Q: What chemical problem does this site pose for a minibinder?

A: The target, an RNA polymerase sigma-70 region 2 domain-containing protein from Bacteroidales, presents helices on which aromatic and aliphatic side chains lie close to charged ones. A binder has to cover the greasy parts without stranding the polar groups. All structures and binding outcomes here are computational estimates, with nothing measured.

Q: Here is the target: MNSESDIRNFNNLFNEYYSRFVRFAMGYLKDRPVAEDFVSEAFTLYWENRENLLPNTNAPAYILTIVKNKCINHLHHEQIRLRTEKPISAITFII

The 93-residue starting binder is: MKKKTRFSMNLFVLANNYFDVYELDVIEASSKEELKELVNKEVKEFVKKNYKGYEIVSESDLYKVLDYVIGASFVARKKDGTEIKIHVDLVIR

Computed backbone of the complex, before any changes:
Amino acid sequence: MNSESDIRNFNNLFNEYYSRFVRFAMGYLKDRPVAEDFVSEAFTLYWENRENLLPNTNAPAYILTIVKNKCINHLHHEQIRLRTEKPISAITFII
Amino acid sequence: MKKKTRFSMNLFVLANNYFDVYELDVIEASSKEELKELVNKEVKEFVKKNYKGYEIVSESDLYKVLDYVIGASFVARKKDGTEIKIHVDLVIR
């Protein structure tokens, strides 16, 4: 059951943070549609879990943590693919 | 000849019940030492501009997150003892 208050809070969070979180995700990713998908998925997960969160949960931080985890996981998979296609030494030289 | 590497710089701030995110300018460096110097400079300028009255009191070394992602962490403090935590991810472009 969704209260009017829950929907209003969700809409406020979305309107306030969506574009900012997409820009944040684009700092990790090169593909804007992927970044938008990750941010949308993060908001969906927040909505689905909202009743399980503690009352003092910082909702934007919670959502961004999901976004960041999705971005890092995506890069991790790209890192594995790049290892098989490019020499590791060329990448690690910089780091 | 050393080739400069481009990094996207993502910054987020945690303080009390406050949180914010920033995408800073792309930075270029040719060594780990130069990168650390540039990151520290950028974060110091960010704090001066956006968090008046705060000073950086703690800086981490650069640490590896992934082959393509380097992290750094900072703490800034106001005279009244209020602290913010600043996290930076540097993503090779």

Swaps always refer to the binder, and the parent is the best design so far. What does E23->P do?

A: E23, in the second strand, only grazes target R23 and G27. Predicted affinity holds about level, so the parent stays. Proline rests against target R23, and binder Y68 picks up target I88, to no net benefit.

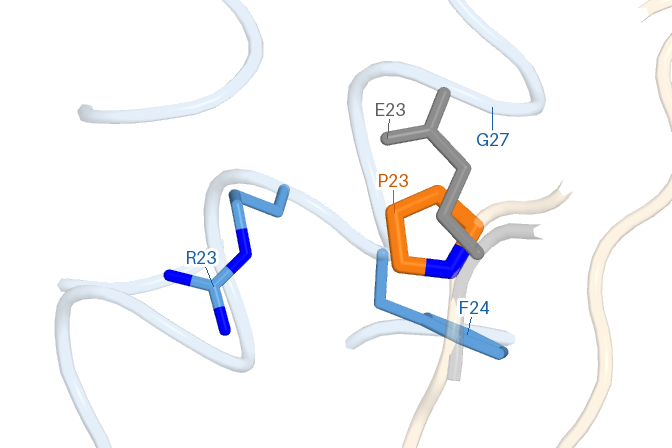
E23->P beside target R23, F24 and G27, with the old side chain gray, the new one orange and target residues blue. These views use one predicted model apiece and draw its polar contacts as dashes; only those that persist from model to model count as bonds in the text.

Q: What about N10->L/I70->L/R93->Q?

A: N10, in the first strand, lies against target F24, G27 and Y28 and hydrogen-bonds to the G27 backbone. I70 has no steady partner, and the terminal R93 bonds to the backbone of target L29. Predicted affinity falls, and the mutant has no reliable placement. Leucine cannot replace the amide's hydrogen bond, which may matter, though any of the swaps could contribute.

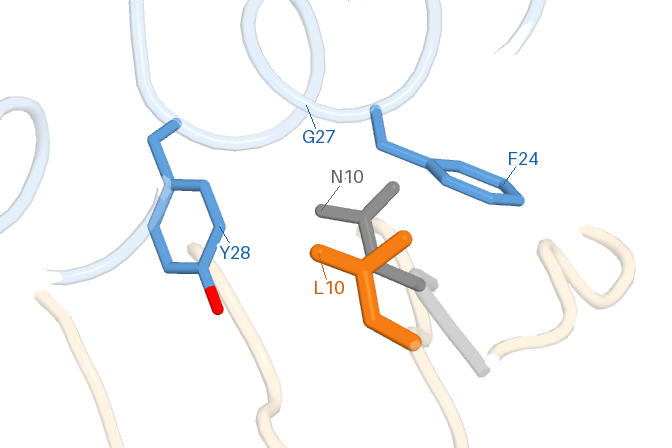
N10->L near target F24, G27 and Y28.

Q: And D89->E, which keeps the charge?

A: D89, in the seventh strand, touches and hydrogen-bonds to target Y28 and forms a salt bridge with target K68. The swap lowers predicted affinity and leaves the binding mode uncertain. An extra methylene probably puts the carboxylate where it cannot serve both partners.

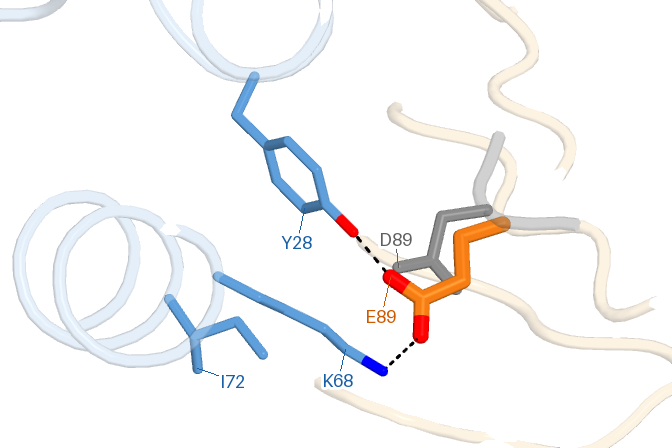
D89->E with target Y28, K68 and I72.

Q: How does N10->F/L14->F/I92->A fare?

A: N10 has its bond to target G27, L14 brushes target A61, and I92 has no lasting target contact. Predicted affinity drops, with no dependable complex. Position 10 again loses its polar group, a plausible cause that this triple mutant cannot isolate.

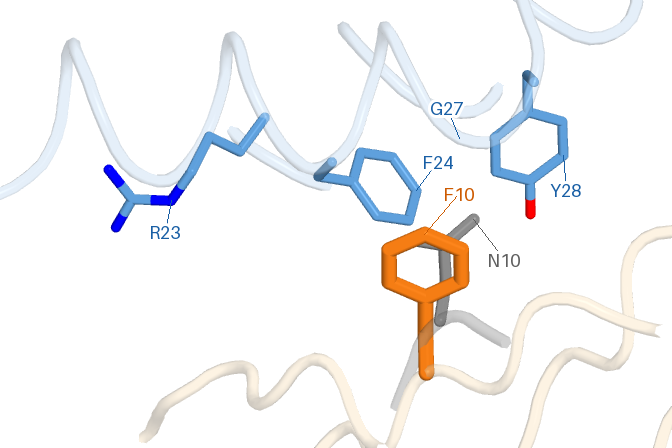
N10->F among target R23, F24, G27 and Y28.

Q: What happens with R93->Y?

A: This replaces the arginine that bonds to the backbone of target L29. Predicted affinity falls, and the model cannot settle on an arrangement. Arginine's flexible reach and several hydrogen-bond donors may suit that backbone better than a rigid ring does.

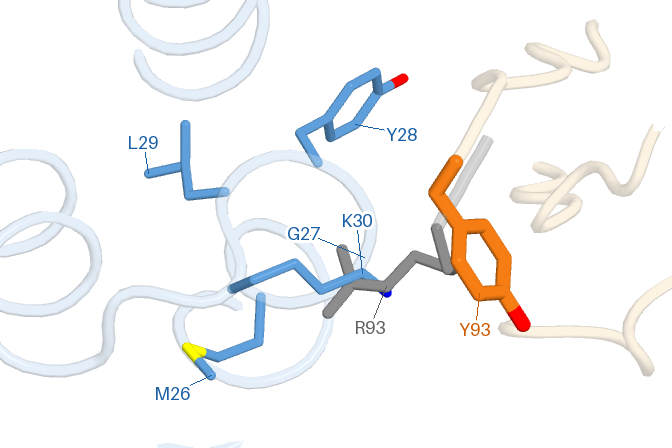
R93->Y beside target residues M26 through K30.

Q: And D20->V/V21->A/R93->E?

A: In the second strand, D20 pairs with target R20, while V21 nestles among target R20, F21, F24 and L64. R93 has its link to target L29. This mutant also loses predicted affinity and lacks a trustworthy pose. It removes a charge pair, shrinks a hydrophobic contact and reverses a charge all at once, so the blame cannot be divided.

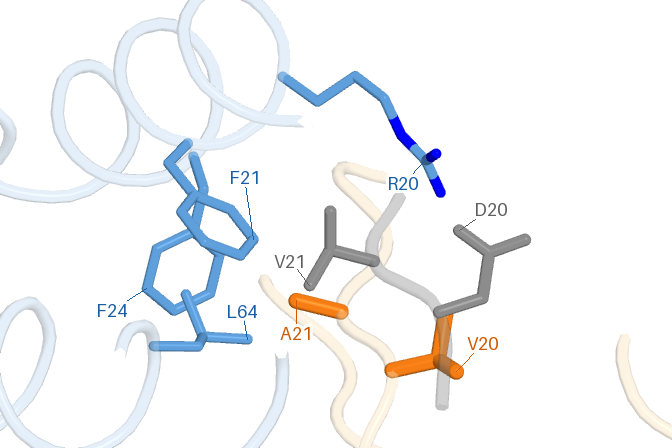
D20->V/V21->A near target R20, F21, F24 and L64.

Q: What comes of N10->Q/F12->E?

A: N10 bonds to target G27, and F12, on the same strand, lies against target F24, L64 and K68. Predicted affinity rises, and this mutant becomes the parent. Q10 keeps the same neighbours but bonds to the backbone of target F24. E12 still touches target F24 and L64 and adds a salt bridge to K68. Binder S8 now bonds to target G27 and binder H87 to target K68, while binder L66 loses target H76. Glutamate probably suits a lysine beside a greasy patch, offering both methylenes and a charge, though the two swaps share the credit.

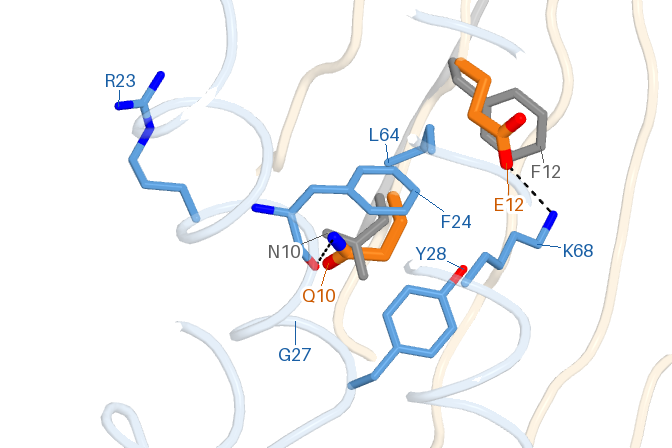
N10->Q/F12->E with target F24, G27, Y28, L64 and K68.

Q: From there, what does E12->V/D67->L do?

A: E12 holds that new salt bridge. D67, in a loop, touches target Q79 and makes a backbone-to-backbone hydrogen bond with target A90. Predicted affinity declines, and no convincing complex emerges. Losing the charge pair is one likely cost, but the loop swap may add another.

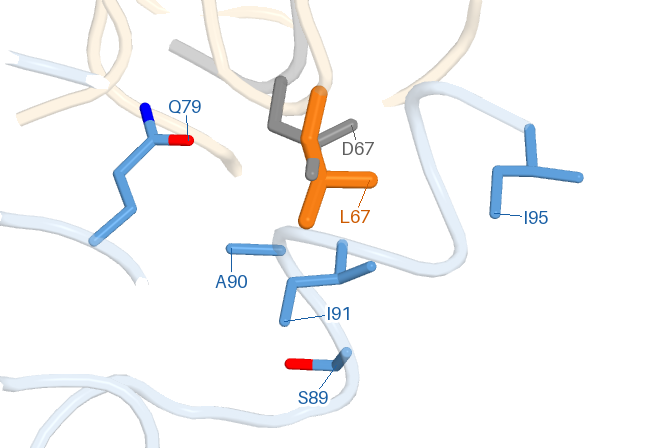
D67->L near target Q79, S89, A90 and I91.

Q: How about L14->Q/F19->L/D89->A?

A: L14 skims target N58. F19, in the second strand, sits among target F21, P60, A61 and L64, with its backbone bonded to target Y17. D89 links target Y28 and K68. Predicted affinity falls, and the placement is unresolved. Alanine can make neither of aspartate's polar links, and leucine may fill less of the ring's space; either could account for the loss.

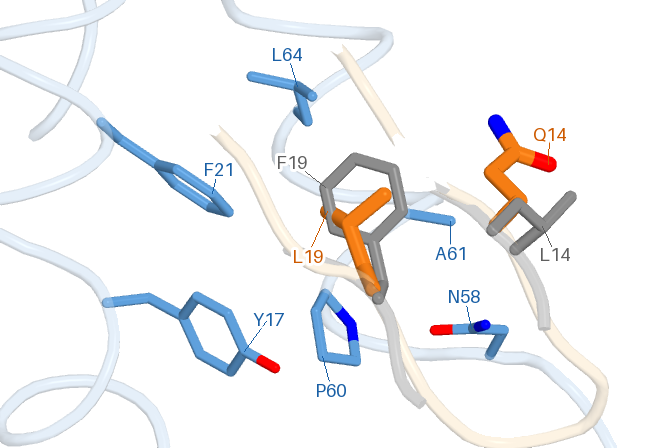
L14->Q/F19->L beside target Y17, F21, N58, P60, A61 and L64.

Q: And Q10->Y/V91->S?

A: Q10 bonds to the backbone of target F24, and V91, in the seventh strand, leans on target Y28. Predicted affinity falls sharply, with no credible binding mode. A ring may be too bulky so close to the target backbone, and serine gives Y28 less nonpolar cover, but their effects are not separated.

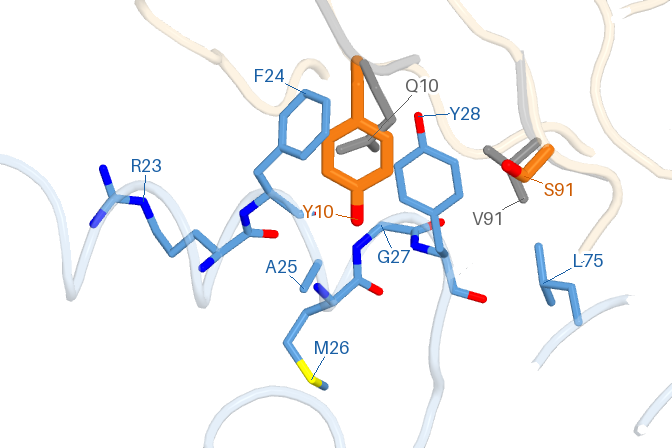
Q10->Y/V91->S, laid onto the parent's pose, with target F24, G27, Y28 and L75.

Q: What about Q10->N/D67->P?

A: The parent's Q10 bonds to target F24, and its D67 meets target Q79 and A90. Predicted affinity goes down. The restored asparagine touches target F24, G27 and Y28 without a hydrogen bond, and proline has no steady contact. Binder T5, I70 and H87 also lose their links to target F93, A90 and K68, respectively. The shorter amide may not reach F24's backbone, while proline, lacking a backbone NH, may disrupt the pairing with A90.

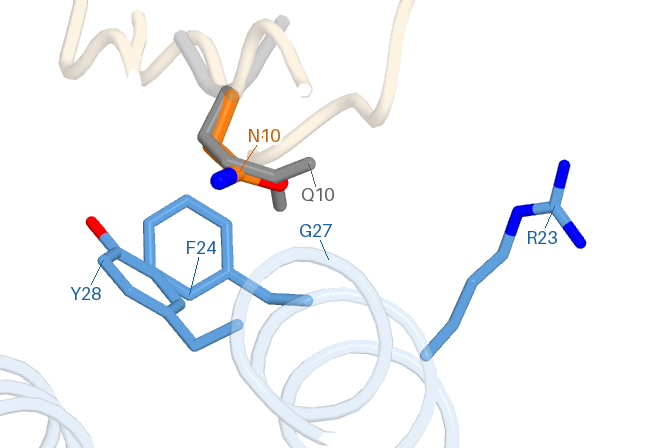
Q10->N near target R23, F24, G27 and Y28.

Q: What does L66->S do?

A: L66, in the fifth strand, rests on target I72. Predicted affinity rises substantially, making this the new parent. Serine hardly reaches I72. Binder L14 and the backbone of binder Y18 now engage target N58, and binder Y68 gains target L75, while binder T5, S8 and K32 each lose a contact. The local contacts do not explain the gain; perhaps the smaller residue lets the binder seat differently.

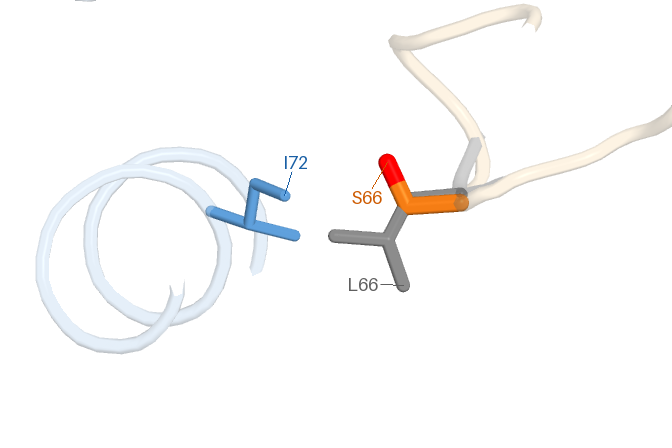
L66->S beside target I72.

Q: How does L11->Y/Y68->L/V91->E turn out?

A: L11 only brushes target F24. Y68, in a loop, spreads across target L75, H76, Q79, P87 and I88, and V91 covers target Y28. There is a steep fall in predicted affinity, and no pose can be trusted. A charge against the Y28 ring could be costly, though the other swaps prevent a firm assignment.

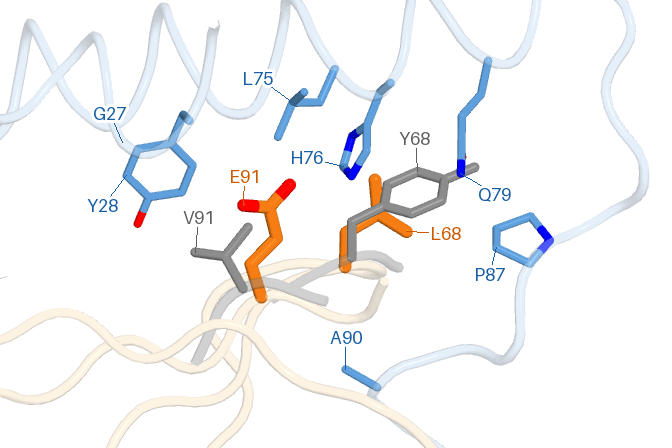
Y68->L/V91->E with target Y28, L75, H76, Q79 and P87.

Q: And S30->D?

A: S30 is a loop residue at the fringe of target F93. Predicted affinity is essentially unchanged, and the parent is kept. Aspartate makes the same faint contact, so the position probably contributes little.

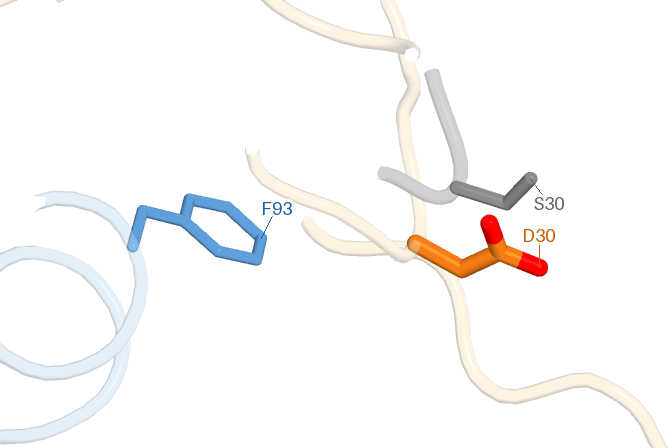
S30->D near target F93.

Q: What about S8->N/K64->L/Y68->L?

A: S8, in the first strand, now only grazes target G27. K64, in the fifth, has no steady partner, and Y68 has its broad contact around target L75 and Q79. Predicted affinity rises, and all three swaps are carried forward. N8 bonds to the backbone of target G27, the binder's new L64 meets target A90 and I91, and L68 retains target L75 and Q79. Binder T5 also gains target I88 and F93. The added hydrogen bond and nonpolar cover plausibly help, though no swap is isolated. Leucine at 68 is evidently tolerated here, which points toward the other swaps in the earlier mutant that contained it.

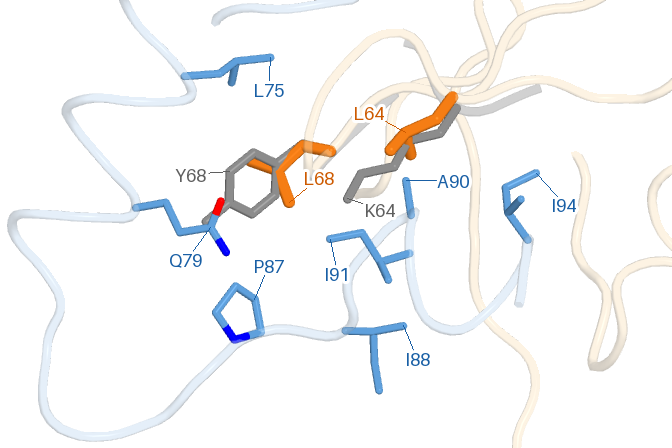
K64->L/Y68->L with target L75, Q79, A90 and I91.

Q: What happens with F19->Q?

A: F19 fills the patch formed by target F21, P60, A61 and L64. Predicted affinity falls a long way. Glutamine keeps the backbone bond to target Y17 and touches the rest of the patch, but loses F21. Binder L14 and Y18 let go of target N58, and binder E23 trades a salt bridge with target R23 for a bond to target F24's backbone. This single swap suggests that the patch needs a large nonpolar ring.

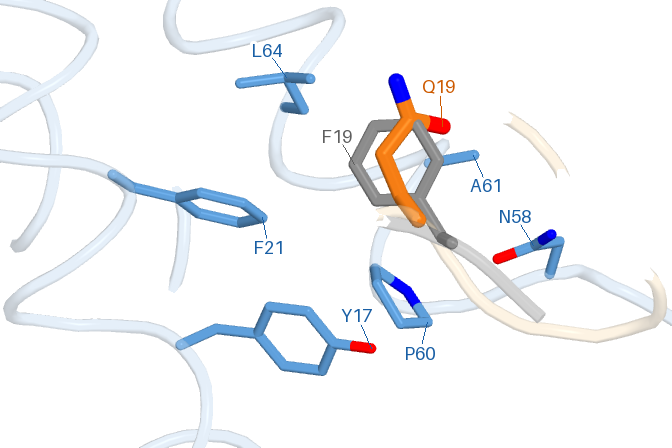
F19->Q among target Y17, F21, P60, A61 and L64.

Q: And A15->N/Y22->M/L62->E?

A: The backbone of A15 bonds to target N58, while Y22 and L62 just skirt target F24 and I94, respectively. Predicted affinity drops markedly. N15 loses the bond, M22 has no steady contact, and E62 remains peripheral. Binder L14 also loses target N58, and binder E12 and T5 give up some packing, despite new contacts elsewhere. Disturbance around N58 is a possible cause, but the three swaps are confounded.

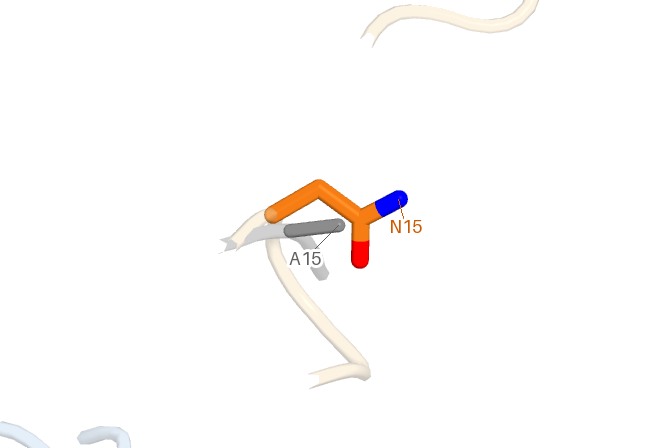
A15->N, with no target residue close enough to be drawn.

Q: Which design comes out best overall?

A: It carries S8->N/N10->Q/F12->E/K64->L/L66->S/Y68->L. Its predicted affinity is far above the start's, and its interface is modelled with confidence.

Its sequence is: MKKKTRFNMQLEVLANNYFDVYELDVIEASSKEELKELVNKEVKEFVKKNYKGYEIVSESDLYLVSDLVIGASFVARKKDGTEIKIHVDLVIR

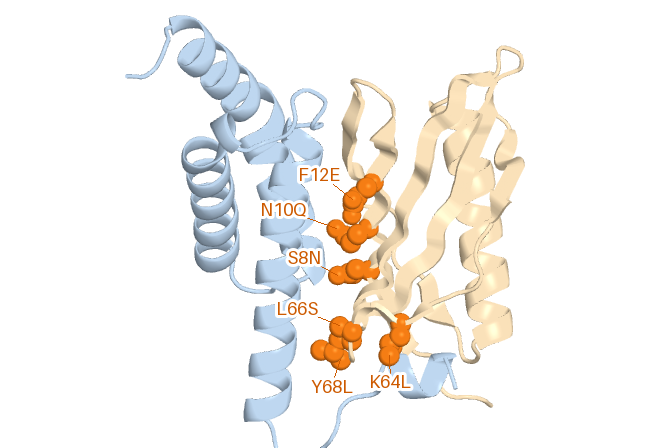
The whole final complex, with the target pale blue, the binder pale orange and side chains that differ from the start shown as orange spheres.

Q: So what does this target want from a binder?

A: The predictions favor nonpolar cover with precisely placed polar groups. Binder F19 supplies a ring for the patch at target F21, V21 and V91 cover target F24 and Y28, and leucines at binder 64 and 68 meet target A90, I91 and L75. Amides at binder 8 and 10 reach the target backbone at G27 and F24. Acids at binder 12 and 89 pair with target K68, and D20 with target R20. Position 66 does better with a small serine than with leucine, and position 93 with arginine.

The clearest things to avoid are glutamine at binder 19, glutamate at 89 and tyrosine at 93. On weaker evidence from combined swaps, the predictions also disfavor nonpolar or aromatic residues at 10, polar ones at 91, and changes that disturb the backbone bonds to target N58 and A90.